# Side-chain swaps in a nanobody against RNA 2',3'-cyclic phosphodiesterase

The target was RNA 2',3'-cyclic phosphodiesterase from Chromobacteriaceae: MRLFFAIIPDKSTSVSLHANGNLLAKHSRGHVVAAERLHLTLAFLGEVAPERLNELLTIGKSLPRLDGAVWTIDRVGGWPNGIVWAGSSQPCLVLSELVAALQQGLAQAGFPTETRPYVPHVTLLRRARHRLPPQDISPLPFVLRRVSLMESTLTPQGPQYRELRRWP

The starting nanobody, numbered sequentially along its chain, was: EVQLVESGGGVVQPGGSLRLSCAASGSISGVNAMAWYRQAPGKQRELVALITSLGKIKSADSVKGRFTISRVNAKDTVYLQMNSLRPEDTALYYCYMLKSVPGDHEQYWGQGTLVTVSS

Computed backbone of the complex, before any changes:
């Protein structure tokens, strides 16, 4: 199973991010991520054997409860690998503490260990042909309410996501 | 792009030993995890053993005490030492790598090496 932990944006934020992605695709010539596939990744696990799923459910249950803190998205940019992202000019302590707790639980259980600093972002486009320089956008609220364990399945139409569990 | 090439498979009698090698075309230092998976005919692919960037090891219950994953970063190589082999260990063995890149992750699979345990 291909698994990751994420926070799913509410409908209004998804619509606003998708609209920004459509606008940015005109210049960067990337493939727009559909509104229903937008997410904030917390941890990517890659291939996970089905018998290890219960370990992940235990880790998810132990995470700090989110109480609707707001991560303010106010920047977009592009990475050389063709990712066009939305992110924040300001750190979010609630999000940093959540990811640190998640990474500690994953490391103790012997799941893959992240080797790069966490950079919170929502991917708006993939396979962009032109790099987008970092720039400001009108601020969007991303409400941090629930953590989801997501399954990724490749289909002829691209990756499809299925929520396996949500906390709370 | 990283390529993974497995070697060391073959035919062995029950109770025998084999050592599998996985050579990476790039550095394995600092990748999120290296692993061995196996797939027997008509079965789903299953985890055999995984080693994290911090050296944490996870092995399937069916191989604990018999199989040992290790890595030598200076050689960009991951090994699977297989001891006390059984007929049910007959499978195609795959090397797997999970690597972080900016904003994403890359997954690599080898083509596999065949292990046959028969009398």
């Amino acid at each position: 199973m291909r698994l990751f932990f994420a926070i799913i944006p509410d409908k209004s934020t998804s619509v606003s991010l998708h609209a920004n992605g459509n606008l940015l695709a005109k210049h960067s010539r990337g493939h727009v991520v559909a509104a229903e596939r937008l997410h904030l990744t917390l941890a990517f696990l890659g291939e996970v054997a089905p018998e290890r799923l219960n370990e992940l459910l235990t880790i998810g249950k132990s995470l700090p409860r989110l109480d609707g803190a707001v991560w303010t998205i106010d920047r977009v940019g592009g990475w050389p690998n063709g990712i066009v992202w939305a992110g924040s000019s300001q750190p979010c302590l609630v999000l940093s503490e959540l990811v640190a707790a998640l990474q500690q639980g994953l490391a103790q259980a012997g799941f893959p260990t992240e080797t790069r600093p966490y950079v919170p972002h929502v991917t708006l486009l993939r396979r962009a042909r032109h790099r987008l320089p970092p720039q400001d956008i009108s601020p969007l609220p991303f409400v941090l309410r629930r953590v989801s364990l997501m399954e990724s399945t490749l289909t002829p139409q691209g990756p499809q996501y299925r929520e396996l569990r949500r906390w709370p | 792009e990283v390529q993974l090439v497995e070697s060391g498979g073959g035919v062995v009698q029950p109770g025998g030993s084999l050592r599998l090698s996985c050579a990476a075309s790039g550095s394995i230092s600092g990748v999120n995890a290296m692993a061995w998976y196996r797939q027997a005919p008509g079965k789903q692919r299953e985890l055999v053993a995984l080693i994290t960037s911090l050296g944490k090891i996870k092995s399937a219950d069916s191989v604990k005490g018999r199989f040992t994953i290790s890595r030598v970063n200076a050689k960009d190589t991951v090994y699977l030492q297989m001891n006390s082999l059984r007929p049910e260990d007959t499978a195609l063995y795959y090397c797997y790598m999970l690597k972080s890149v900016p904003g994403d992750h890359e997954q690599y699979w080898g083509q596999g090496t065949l292990v046959t345990v028969s009398s």

All structures, and all judgments of whether a swap strengthened, weakened or preserved binding, were computed rather than measured.

## CDR3 and the neighboring loops

The first design changed S to T at position 100 and V to G at position 101, in CDR3. S100 had hydrogen-bonded to target E114 and rested against R116, while V101 only grazed target N81 and R116. The predicted interaction suffered greatly, and no reliable binding arrangement emerged. Added branching or a more flexible backbone may have unsettled the loop.

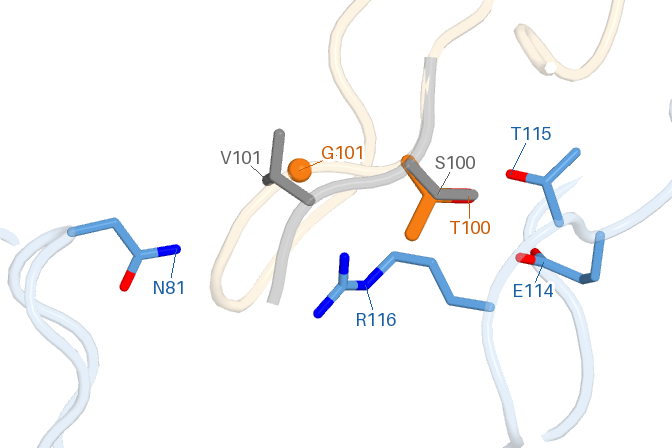
S to T at position 100 and V to G at position 101, overlaid on the parent pose, with old side chains gray, new ones orange and target N81, E114, T115 and R116 blue. These views use one predicted model apiece and draw its polar contacts as dashes; only those that persist from model to model count as bonds in the text.

The second design changed N to K at position 32 in CDR1 and G to F at position 103 in CDR3. Their backbones had hydrogen-bonded to target T113 and H121, respectively. In the model, the pair left the nanobody worse at binding. K32 formed a salt bridge with target E114, and F103 met target W79 and V119. However, both original bonds disappeared, as did those from binder G30 and P102, a cost that probably outweighed the gains.

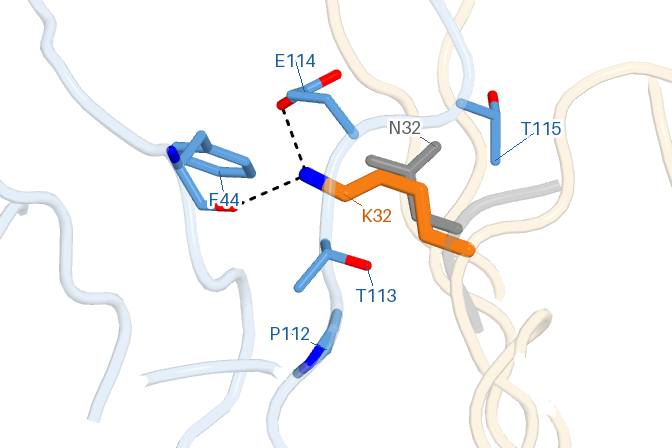
N to K at position 32, with target F44 and P112 through T115.

Next came S to R at position 53 in CDR2, where serine had brushed target T113 and T115. The swap was predicted to disfavor complex formation. Arginine lay against T115, but binder G30 lost its bond to that residue and binder N32 its packing against T113, suggesting that the long side chain crowded CDR1.

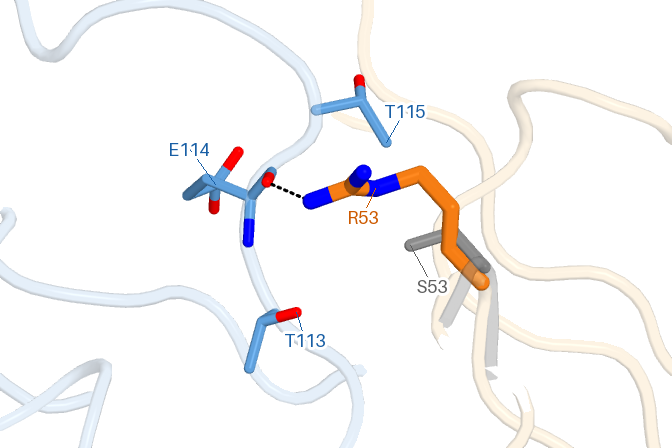
S to R at position 53, with target T113, E114 and T115.

The fourth design changed Q to E at position 107 in CDR3. Glutamine had touched target R2, F44 and G46 and hydrogen-bonded to the E47 backbone. With this swap, predicted binding went up. Glutamate kept that bond and the F44 contact while forming a salt bridge with R2, so it probably supplied complementary charge with little change in shape. E107 entered the parent sequence.

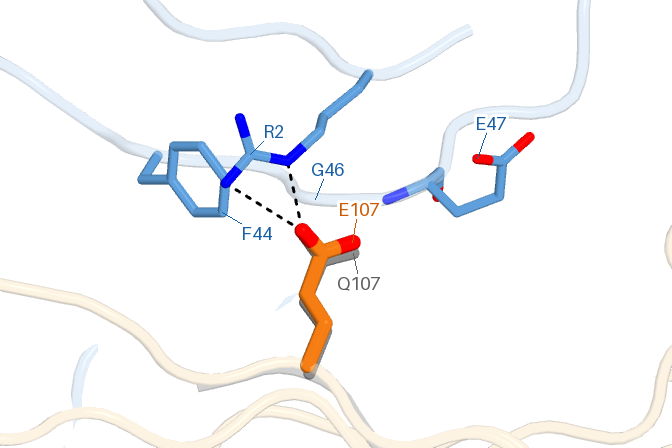
Q to E at position 107, with target R2, F44, G46 and E47.

The following swap, V to F at position 101, replaced a residue in faint contact with target N81 and R116. The modelled variant bound far less favorably than the parent sequence and could not be placed with confidence. Such sparse contacts did not explain the loss, although valine may have helped shape the loop.

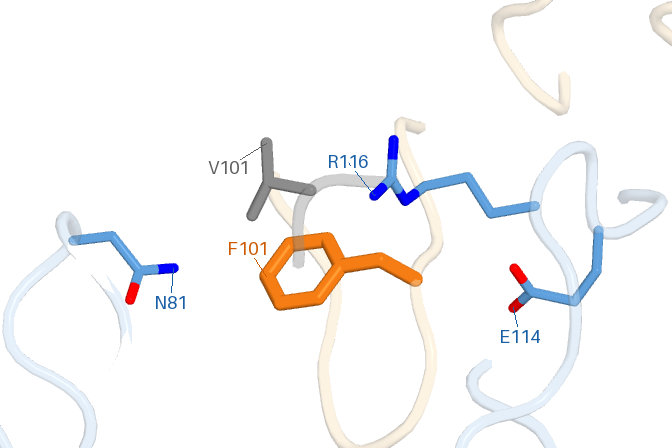
V to F at position 101, overlaid on the parent pose beside target N81, E114 and R116.

Another design combined G to L at position 103 with E to I at position 107. G103 had bonded to target H121, and E107 to target R2 and E47. The computed interaction suffered severely, leaving no dependable pose. Isoleucine could not form the salt bridge, and leucine may have strained the loop, but their effects were not separated.

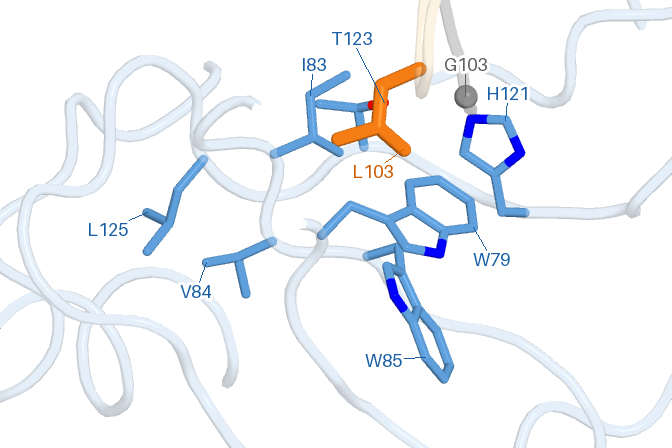
G to L at position 103, overlaid on the parent pose near target W79, I83, H121 and T123.

## CDR2 and its surroundings

The seventh design changed T to N at position 52 and L to K at position 54. The old residues had rested against target G110 and T113, respectively. In the model, the nanobody became better at binding. N52 hydrogen-bonded to the backbone of target A107 and F111, whereas K54 made only glancing contact. Binder S53 gained a bond to the target T113 backbone, and binder K56 traded its bond to target Q108 for packing. The new hydrogen bonds plausibly helped, and both swaps were carried forward.

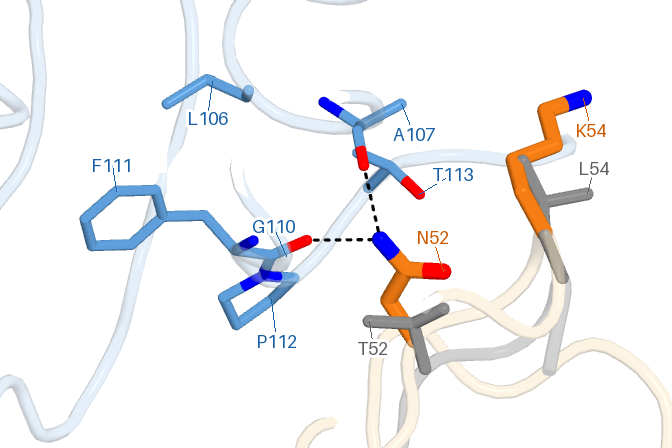
T to N at position 52 and L to K at position 54, with target A107, G110, F111 and T113.

The next design paired V to I at position 31 in CDR1 with G to D at position 55 in CDR2. Neither old residue had touched the target consistently. Complex formation was predicted to be essentially unaffected, and the parent sequence stood. I31 grazed target T115, while D55 made no lasting contact. Binder N32 gained bonds to T115 and binder S53 lost one to target T113, changes that may have offset each other.

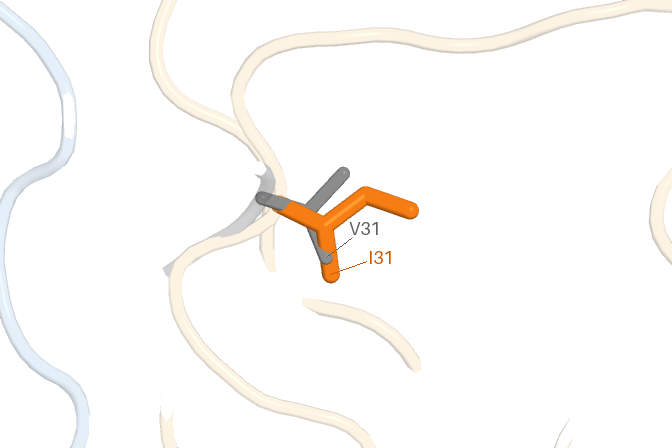
V to I at position 31, with no target residue near enough to show.

The ninth design changed N to T at position 52, replacing the amide that bonded to target A107 and F111 while retaining K54. With this reversal, predicted binding went down. Threonine returned to packing against target G110 without those bonds, and the contacts of binder N32 rearranged. This comparison isolated a benefit of N52, whose amide probably suited the target's exposed backbone.

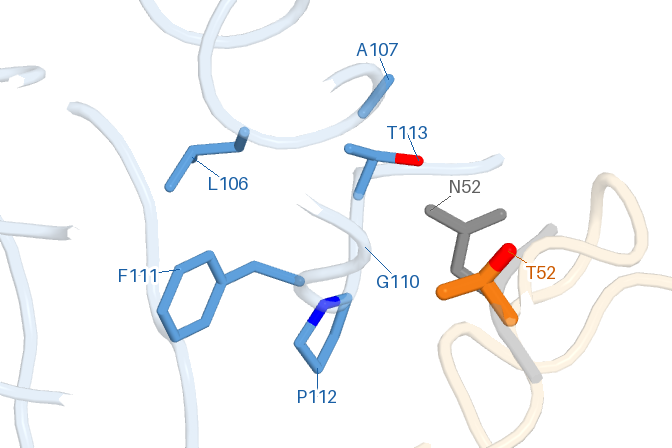
N to T at position 52, with target A107, G110 and F111.

## The base of CDR3 and the flank of CDR2

The tenth design changed Y to K at position 96 and L to Y at position 98. Y96 had hydrogen-bonded to the target E47 backbone, and L98 had nestled against target F44, L45, G46 and P112. The modelled variant bound far less favorably than the parent sequence. The nanobody shifted, K96 scarcely reached E47, and Y98 held no steady contact. Binder Y37, S53 and H105 also lost hydrogen bonds, suggesting that this patch had positioned much of the interface.

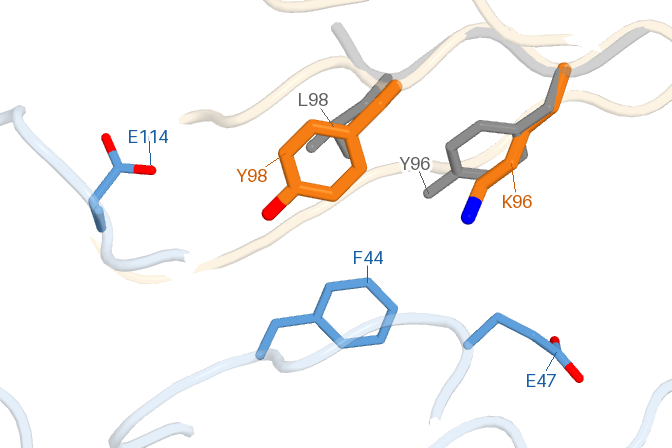
Y to K at position 96 and L to Y at position 98, with the parent overlaid on the new pose near target F44, E47 and E114.

The swap of K to I at position 56 replaced a side chain lying against target Q108 and G110. The predicted interaction was largely unaffected, and the swap was not kept. Isoleucine only skimmed target A107, Q108 and G110, implying that the lysine's packing contributed little.

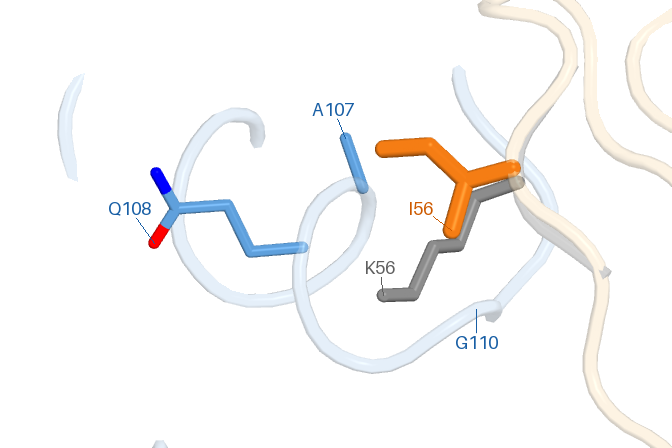
K to I at position 56, with target A107, Q108 and G110.

The next design changed S to L at position 53, where serine now hydrogen-bonded to both the backbone and side chain of target T113. In the model, this left the nanobody worse at binding. Leucine touched target T113 and T115 but had no hydroxyl to keep those bonds. Together with the arginine result, this suggested a preference for a small polar residue.

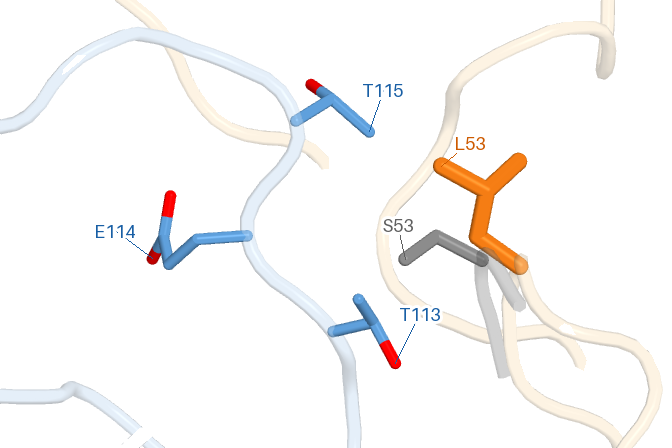
S to L at position 53, with target T113, E114 and T115.

## CDR1 and the hydrophobic patch

The thirteenth design changed G to N at position 30, whose backbone had hydrogen-bonded to target T115. The swap was predicted to leave complex formation about the same, and it was not retained. The bond persisted, presumably because it needed no particular side chain.

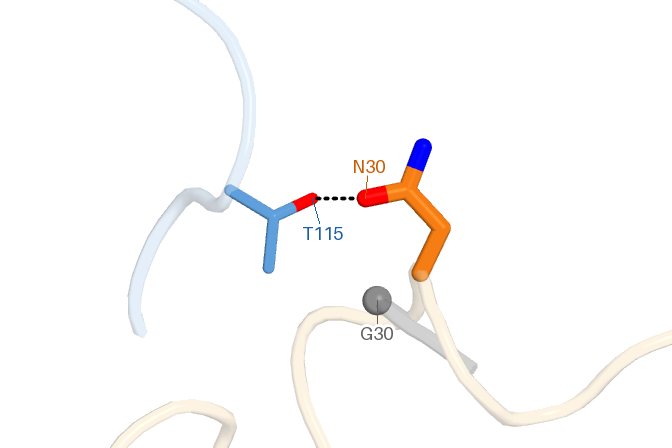
G to N at position 30, with target T115.

G to N at position 30 was then combined with V to I at position 31. Of the old pair, only G30 had steadily engaged the target, at T115. With both swaps, predicted binding fell sharply, and no trustworthy pose emerged. Each had been tolerated in another design, and the contacts did not explain the difference.

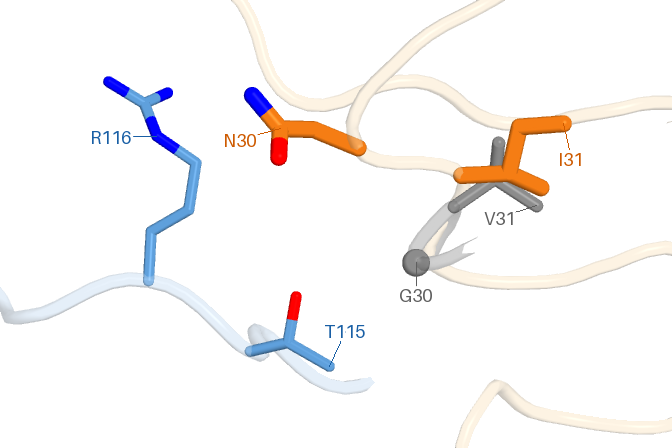
G to N at position 30 and V to I at position 31, overlaid on the parent pose near target T115 and R116.

Another design joined V to I at position 31 with K to Q at position 99 in CDR3. Neither old residue had made lasting target contact. The modelled variant bound far less favorably than the parent sequence, and its placement was uncertain. No direct contact accounted for this, although the swaps may have altered how the loops supported each other.

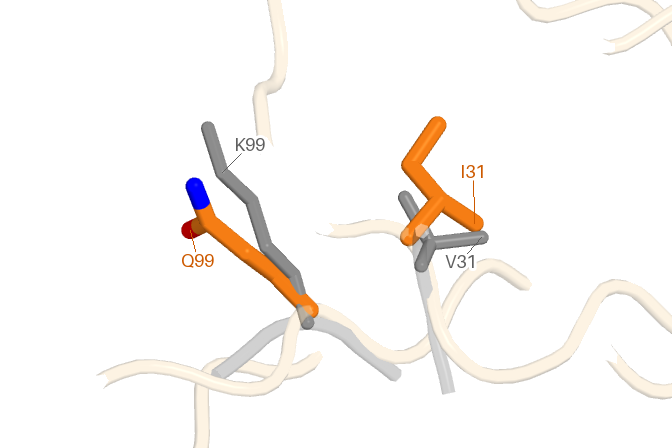
V to I at position 31 and K to Q at position 99, overlaid on the parent pose with no target residue near enough to show.

The sixteenth design changed L to V at position 50 in CDR2 and L to I at position 98. Both leucines had contacted target P112, and L98 also met target F44 through G46. The predicted interaction suffered greatly, with no reliable pose. Side chains branching nearer the backbone may have fitted this patch poorly, although neither swap was tested alone.

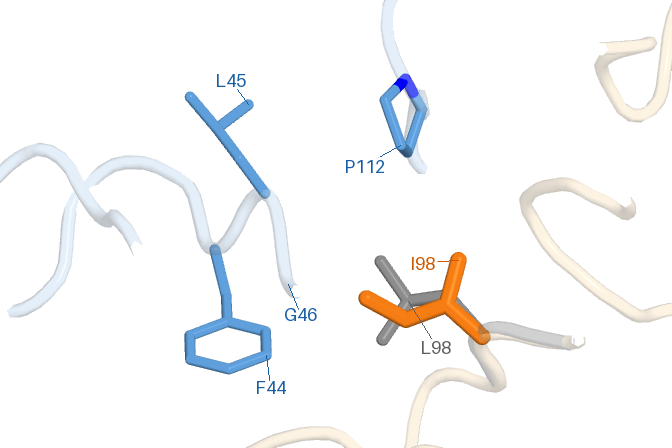
L to I at position 98, overlaid on the parent pose beside target F44, L45, G46 and P112.

## The interface as a whole

The seventh design was best overall and was predicted to bind better than the starting nanobody. It carried T to N at position 52, L to K at position 54 and Q to E at position 107.

Its sequence was: EVQLVESGGGVVQPGGSLRLSCAASGSISGVNAMAWYRQAPGKQRELVALINSKGKIKSADSVKGRFTISRVNAKDTVYLQMNSLRPEDTALYYCYMLKSVPGDHEEYWGQGTLVTVSS

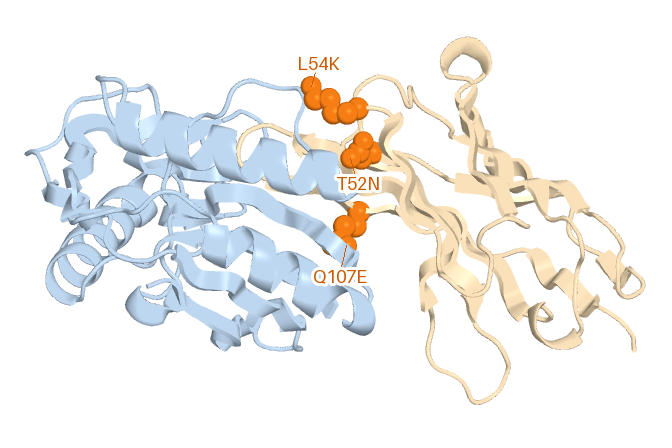
The whole final complex, with the target pale blue, the nanobody pale orange and side chains differing from the start as orange spheres.

The predictions favored compact polar side chains matched to specific partners: glutamate at binder position 107 for target R2, asparagine at 52 for the backbone of target A107 and F111, and serine at 53 for target T113. They also favored keeping binder L50 and L98 against target P112, and binder Y96 beside target E47, although that evidence came from paired swaps. Binder Y37, K58 and D104, which engaged target E47, E55 and R126, respectively, were never varied.

The predictions further favored leaving binder S100 through G103 intact. They disfavored bulky residues at binder positions 53 and 101, and new packing gained at the expense of backbone hydrogen bonds. Even conservative swaps, or swaps at positions with no steady target contact, could be costly in combination.